Mutating an antibody Fv against a Bacillus spore coat protein

The target was a spore coat protein from an unclassified Bacillus, or possibly one domain of it: MVKRGETMDELNNKRNTCFGELLERMKDVKIPCCVYIKKGNLFNFPANHSYYDCVLTPVFKIMRVEKKSGCIELSPLIPIDIEGCPSDLSEHLFSLVETNDRFTFQLDCICGIIGLPPELVNQCLPPIEPKC

The starting Fv, numbered sequentially along each chain, was: VH: DVQLQESGPSLVKPSQTLSLTCSVTGDSIATSYNSWIRKFPGNRLEYMGYVDFFGKIYYNPSLKSRISITRDTSKNQYYLDLNSVTTEDTATYYCANNNVEYWGQGTLVTVSA VL: DIVLTQSPATLSVTPGNSVSLSCRASQSVKKYLHWYQQKSHESPRLLIKFASILESGIPSRFSGSGSGTDFTLSINSVETEDFGMYFCQQFKNKPSTFGGGTKLEIK

Predicted complex (target, then binder):
Amino acid sequence: MVKRGETMDELNNKRNTCFGELLERMKDVKIPCCVYIKKGNLFNFPANHSYYDCVLTPVFKIMRVEKKSGCIELSPLIPIDIEGCPSDLSEHLFSLVETNDRFTFQLDCICGIIGLPPELVNQCLPPIEPKC
Amino acid sequence: DVQLQESGPSLVKPSQTLSLTCSVTGDSIATSYNSWIRKFPGNRLEYMGYVDFFGKIYYNPSLKSRISITRDTSKNQYYLDLNSVTTEDTATYYCANNNVEYWGQGTLVTVSA
Amino acid sequence: DIVLTQSPATLSVTPGNSVSLSCRASQSVKKYLHWYQQKSHESPRLLIKFASILESGIPSRFSGSGSGTDFTLSINSVETEDFGMYFCQQFKNKPSTFGGGTKLEIK
């Protein structure tokens, strides 16, 4: 005899609540993140900034977590190197530049999250002219 | 405060595997680079390898297939295995993070018969 | 591998005087170079990142300059706690490499 303690809706609620609480903690501590969507794909957003036009970025700042509706509001961050050029997330990464872009993402589309060091957010370039 | 602590044997015999653990407190290894560096007698430093934010591993080619770096984020620890050691692997071994911003205290490992 | 050559190997100085330490790379590393200090019985400490950026908590008497192949660590008005070993590290190309070090000692 198989005992059942939970419905499928209750299991979904537990997953959403647990994940939403993790995201809320990351927002409170100001940890920037990358998100994996279904099938393990790293999500990229075409971000805009006054100096950078339509740069694909996988890095986000968590703006709001709405656990009951199962939504999250994200703002893209643009990774740059020491020369002020868009960068990958290698050891050459210098700063994560804030943008004014916002978008809403459904929690149940997220398969995984990676955090990055919060001290990278808006780290100022030294007083040299960018070469890009 | 971020602290790193190396642990493992201080004496290893030639041809054996050197195994070290880095225990990290005050920060998560999941949000940092996790590096191993060694300092030979005579003050020569060698960057052995690291694990990046995504868990991707990079090894110094000079260590070829002898080196293995792994991590356990649930224990906030990462590990070094160096196979087939010789007396030339005698060094002080350091763990480090965040582009080598914070270093452990170092552990001297002597390889001798 | 990129070779970093540090000079001089040993630098003797009277406290209060200023010094400069050299690090030369075998090929351009742009600004991807760090400076470290290591005192006796201590772990290395990051001083300067990306050739010229002072690490948080490091005294302002330390500064770094250079780009490409020639780099300088400067210490204005050396204090007694500054004596020890100084290393440069490039992280432009894999594998990352270190210089052979400069020992700063009391004259």

All structures and binding outcomes here were computed predictions, and none was measured.

Trial 1, VH N99V + VL F91Y, was predicted to diminish binding. VH N99 had hydrogen-bonded to the backbone of target E91, whereas the nonpolar valine made no lasting contact. VL Y91 kept a backbone hydrogen bond to target H92 but no longer packed against it, and VL K94 lost its salt bridge to target E91. Either mutation could have been responsible, and the starting design remained the incumbent.

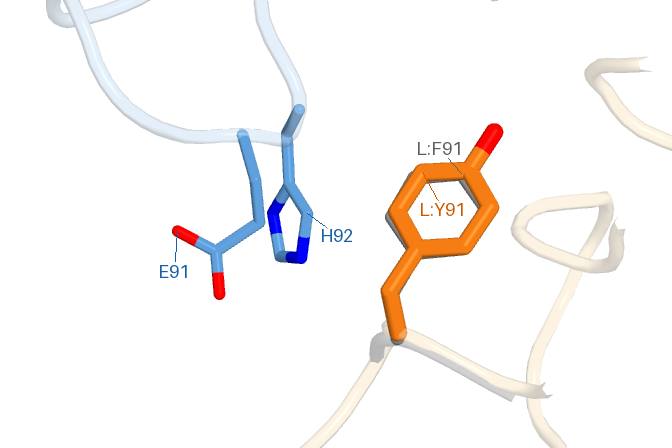
VL F91Y beside target E91 and H92, with the old side chain gray, the new one orange and target residues blue. These views use one predicted model apiece and draw its polar contacts as dashes; a bond that most other predictions lack is treated as absent in the text.

In trial 2, VL K30S increased predicted affinity and gave a new incumbent. A salt bridge to target E83 became a hydrogen bond from the serine. Elsewhere, VH Y33 and N99 lost hydrogen bonds to the backbones of target S90 and E91, respectively, so the contacts did not explain the gain.

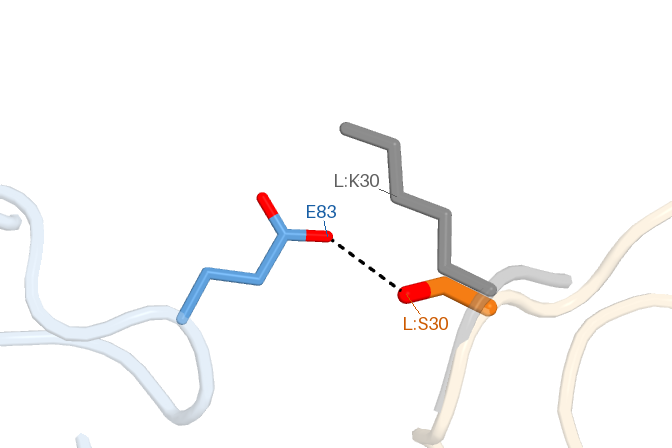
VL K30S beside target E83.

Trial 3, VL K49N, was predicted to be very harmful. This framework lysine had only grazed target Q123, but the shorter asparagine made no stable contact and the Fv shifted. VH F53 parted from target P117, and VL I53 from target P126. The lysine may therefore have helped position the Fv.

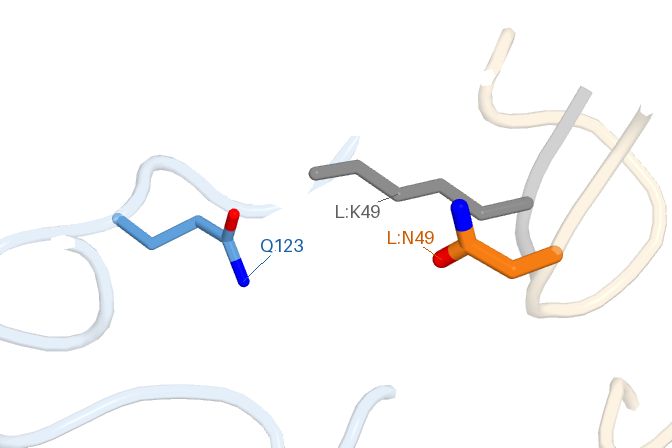
VL K49N beside target Q123.

With VH F54W + VL F50Y in trial 4, predicted affinity decreased. VH F54 had nestled against target C34, L89 and I114. The larger tryptophan kept L89 but traded the other two for target Y36 and L42, suggesting a poorer fit in this hydrophobic patch. VL Y50 retained target I82 and F94, while VL F91 lost its packing against target E91. Neither mutation was tested alone.

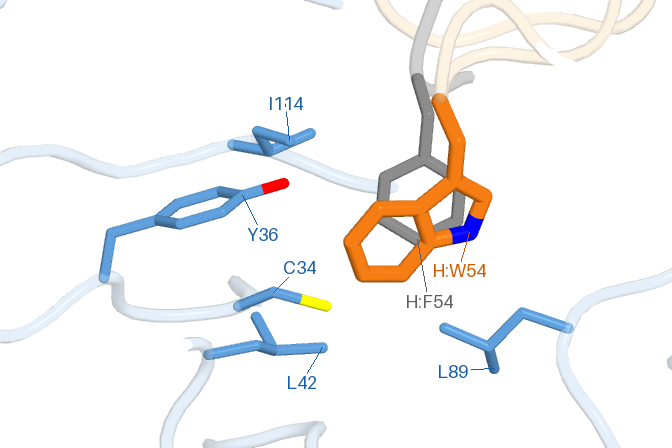
VH F54W among target C34, Y36, L42, L89 and I114.

Trial 5 combined VL Y32V + VL F50N and was predicted to diminish binding sharply. Both original rings had rested on target I82, with VL Y32 also meeting target H92 and VL F50 meeting target F94. The variant could not be placed reliably on the target, perhaps because the smaller side chains covered too little of this surface.

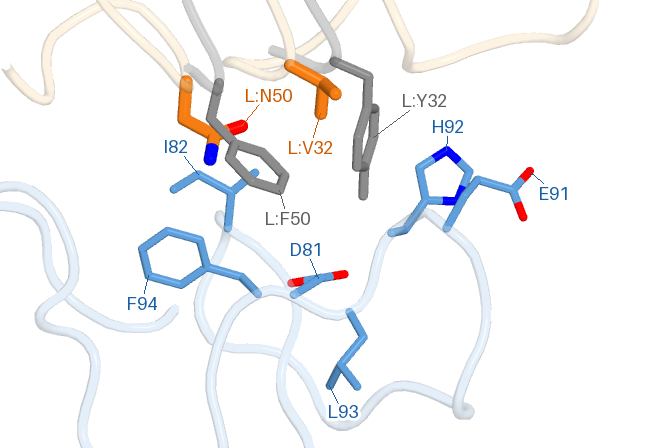
VL Y32V + VL F50N near target D81, I82, E91, H92, L93 and F94.

VH N98W + VL K92L, in trial 6, was predicted to be very harmful. VH N98 had made no persistent contact, and VL K92 had bonded to target H92 through its own backbone, as leucine could in principle also do. Crowding by tryptophan was one possibility, but no dependable model of the complex emerged to settle the cause.

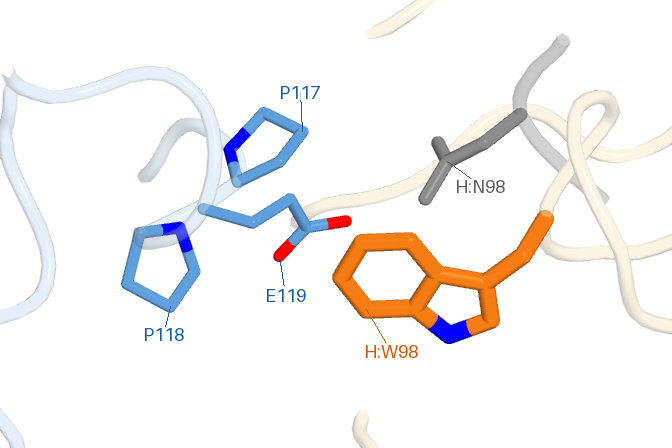
VH N98W, overlaid on the incumbent's pose, near target P117, P118 and E119.

In trial 7, VL S30A + VL F91V greatly decreased predicted affinity. Alanine lacked the hydroxyl with which serine could bond to target E83, and valine lacked the ring that had lain against target E91 and H92. The binding orientation became uncertain.

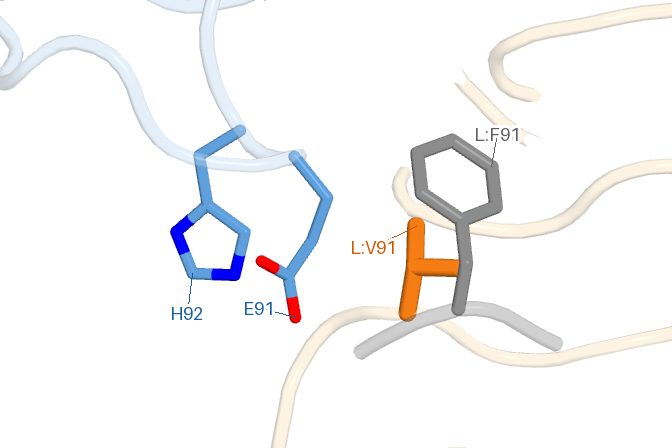
VL F91V beside target E91 and H92.

Trial 8 tested VL F91L alone, which was predicted to diminish binding severely. Again the Fv had no reliable placement. Because leucine is also hydrophobic, the surface formed by target E91 and H92 appeared to need the size or flat shape of phenylalanine. Losing that ring might also have sufficed to explain trial 7.

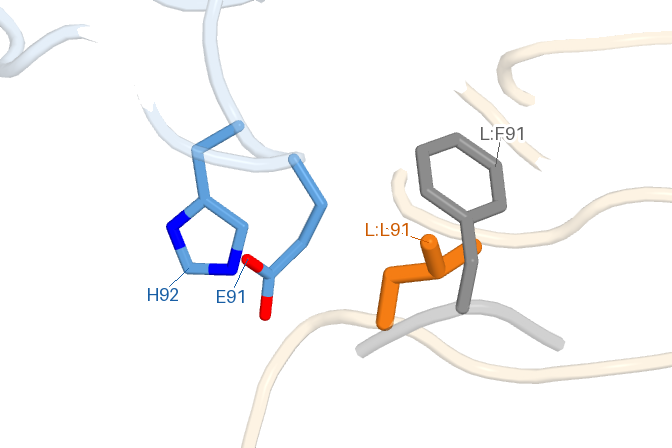
VL F91L beside target E91 and H92.

Trial 9, VH T31I + VL F50H, was predicted to be harmless but offered no clear gain, so the incumbent stayed. VH I31 touched target G115 and L116 as threonine had, and VL H50 preserved the packing against target I82 and F94. A smaller, more polar ring seemed tolerable there, at least in this pairing.

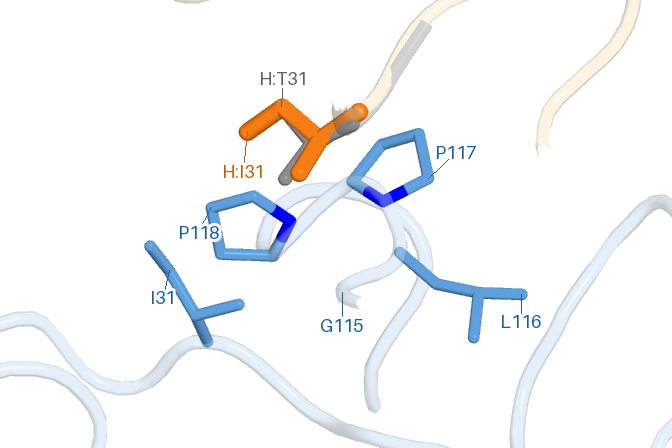
VH T31I near target I31, G115, L116, P117 and P118.

For VL S30T + VL F91K in trial 10, predicted affinity decreased steeply. Threonine only brushed target E83, where serine had made a hydrogen bond. VL K91 kept the backbone bond to target H92 but lost the ring's packing against target E91 and H92. A new bond from VL Y32 to the backbone of target H92 apparently could not compensate.

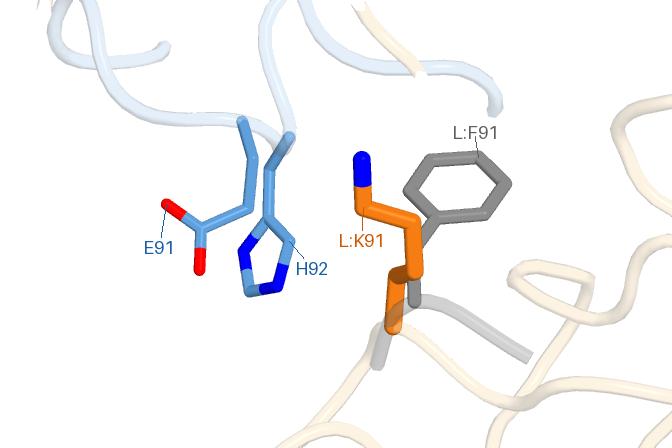
VL F91K beside target E91 and H92.

Trial 11, VH A30Y + VH Y33L, was predicted to boost binding, and both mutations joined VL K30S in the incumbent. Alanine had scarcely reached target G115, whereas VH Y30 spread across target I31, G115, L116, P117 and P118. Neighboring VH I29 gained contacts with target R25, M26 and I31, although VH T31 lost its packing against target G115. VH L33 still touched target E91 but gave up the tyrosine's contact with target S90 and its bonds to the backbones of target L89 and E91. Burial of the new, largely nonpolar surface plausibly outweighed these losses, though neither mutation was isolated.

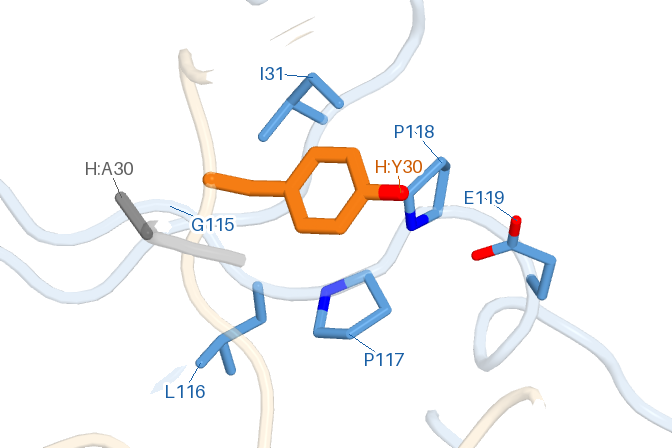
VH A30Y near target I31 and the stretch from G115 to E119.

In trial 12, VL A51V left predicted affinity essentially unchanged and was not retained. Neither side chain made steady contact with the target, consistent with a position outside the interface.

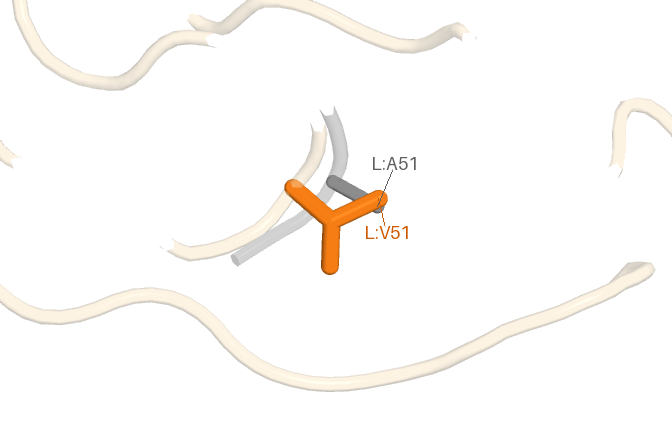
VL A51V, with no target residue close enough to be drawn.

Trial 13, VH T31F + VH S32M, was predicted to be very harmful. In the incumbent, VH T31 had hydrogen-bonded to the backbone of target G115 through both its backbone and its side chain. Phenylalanine replaced those bonds with packing against target I31 and G115, while methionine lost the serine's slight contact with target P117. VH I29 also left target R25, M26 and I31, suggesting that the added bulk displaced the loop.

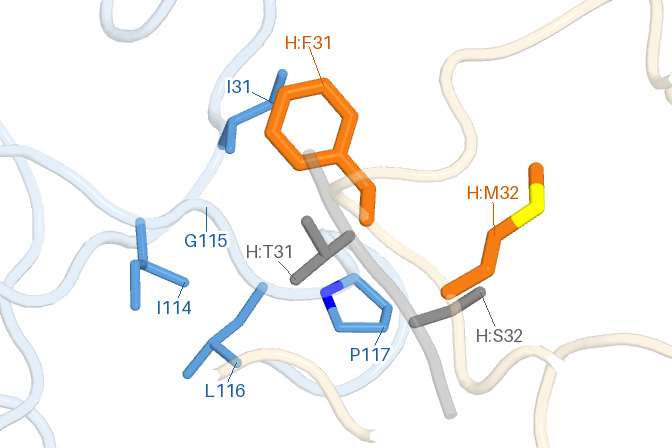
VH T31F + VH S32M near target I31, I114, G115, L116 and P117.

VL F50L + VL I53V, in trial 14, greatly decreased predicted affinity. VL F50 had covered target I82 and F94, and VL I53 had spanned target F94 and P126. No trustworthy arrangement was found for the variant, possibly because shrinking both side chains loosened the packing around target F94.

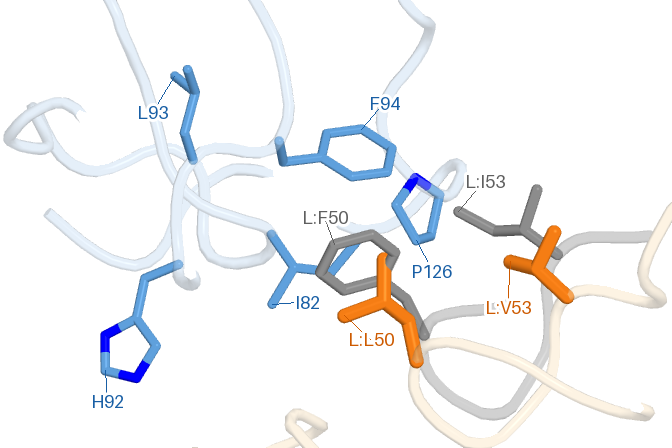
VL F50L + VL I53V near target I82, H92, L93, F94 and P126.

Trial 15, VL K31L + VL K94R, was predicted to be helpful, and the variant became the incumbent. The partners were unchanged: VL L31 lay against target I82, and VL R94 formed a salt bridge with target E91. Leucine may have suited its nonpolar neighbor better, and arginine may have engaged the carboxylate more favorably, but the contacts did not show which mattered.

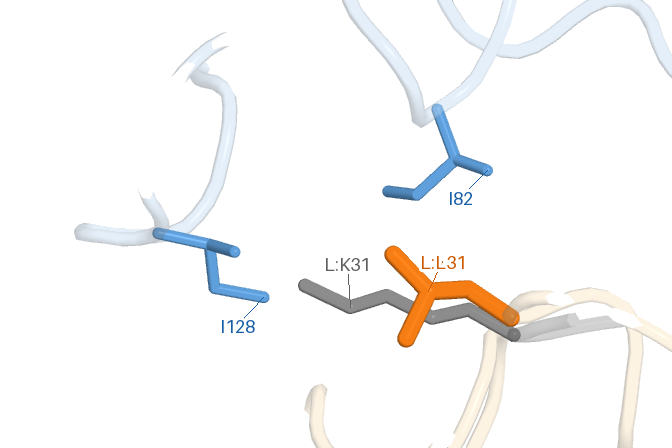
VL K31L near target I82 and I128.

In trial 16, VH Y50R + VL S30W was predicted to diminish binding. VH Y50 had both packed against and hydrogen-bonded to target E91, whereas arginine formed a salt bridge. VL W30 exchanged the hydrogen bond to target E83 for packing against target E83 and K131. Another positive charge may have added little with VL R94 already paired to target E91, or tryptophan may have been ill suited to its charged surroundings.

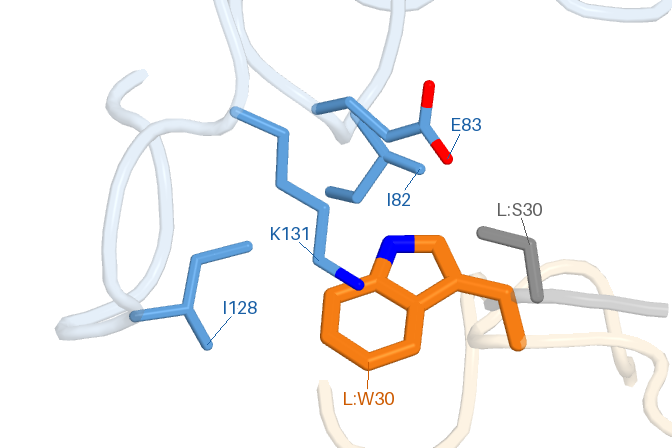
VL S30W near target I82, E83, I128 and K131.

The best design was that of trial 15, carrying VH A30Y + VH Y33L + VL K30S + VL K31L + VL K94R. Its interface was modelled with confidence, and its predicted affinity was far above that of the starting Fv.

Its sequence was: VH: DVQLQESGPSLVKPSQTLSLTCSVTGDSIYTSLNSWIRKFPGNRLEYMGYVDFFGKIYYNPSLKSRISITRDTSKNQYYLDLNSVTTEDTATYYCANNNVEYWGQGTLVTVSA VL: DIVLTQSPATLSVTPGNSVSLSCRASQSVSLYLHWYQQKSHESPRLLIKFASILESGIPSRFSGSGSGTDFTLSINSVETEDFGMYFCQQFKNRPSTFGGGTKLEIK

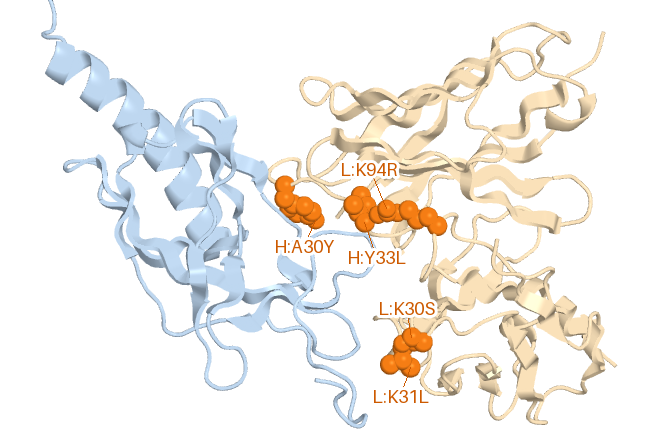
The final complex, with the target pale blue, the binder pale orange and the mutated side chains as orange spheres.

Overall, the predictions favored a binder that covered the target's nonpolar patches. In VH, this meant I29 and an aromatic Y30 around target I31, with Y30 extending over target G115 to P118. It also meant phenylalanines at VH 53 and 54 around target L89, and a compact residue at VH 31 beside target G115. In VL, it meant rings at 32 and 50, supported by L31 and I53, over target I82, F94 and P126. Around target E91 and H92, the favored set was VH L33, Y50 and N99 with VL R94, the backbone of VL K92 and, most clearly, the ring of VL F91. A small hydrogen-bonding serine was preferred at VL 30, facing target E83. The predictions argued against replacing VL F91 or shortening VL K49 and, on the less certain evidence of paired mutations, against removing the rings at VL 32 and 50 or adding much bulk at VH 31, 32, 54 or 98.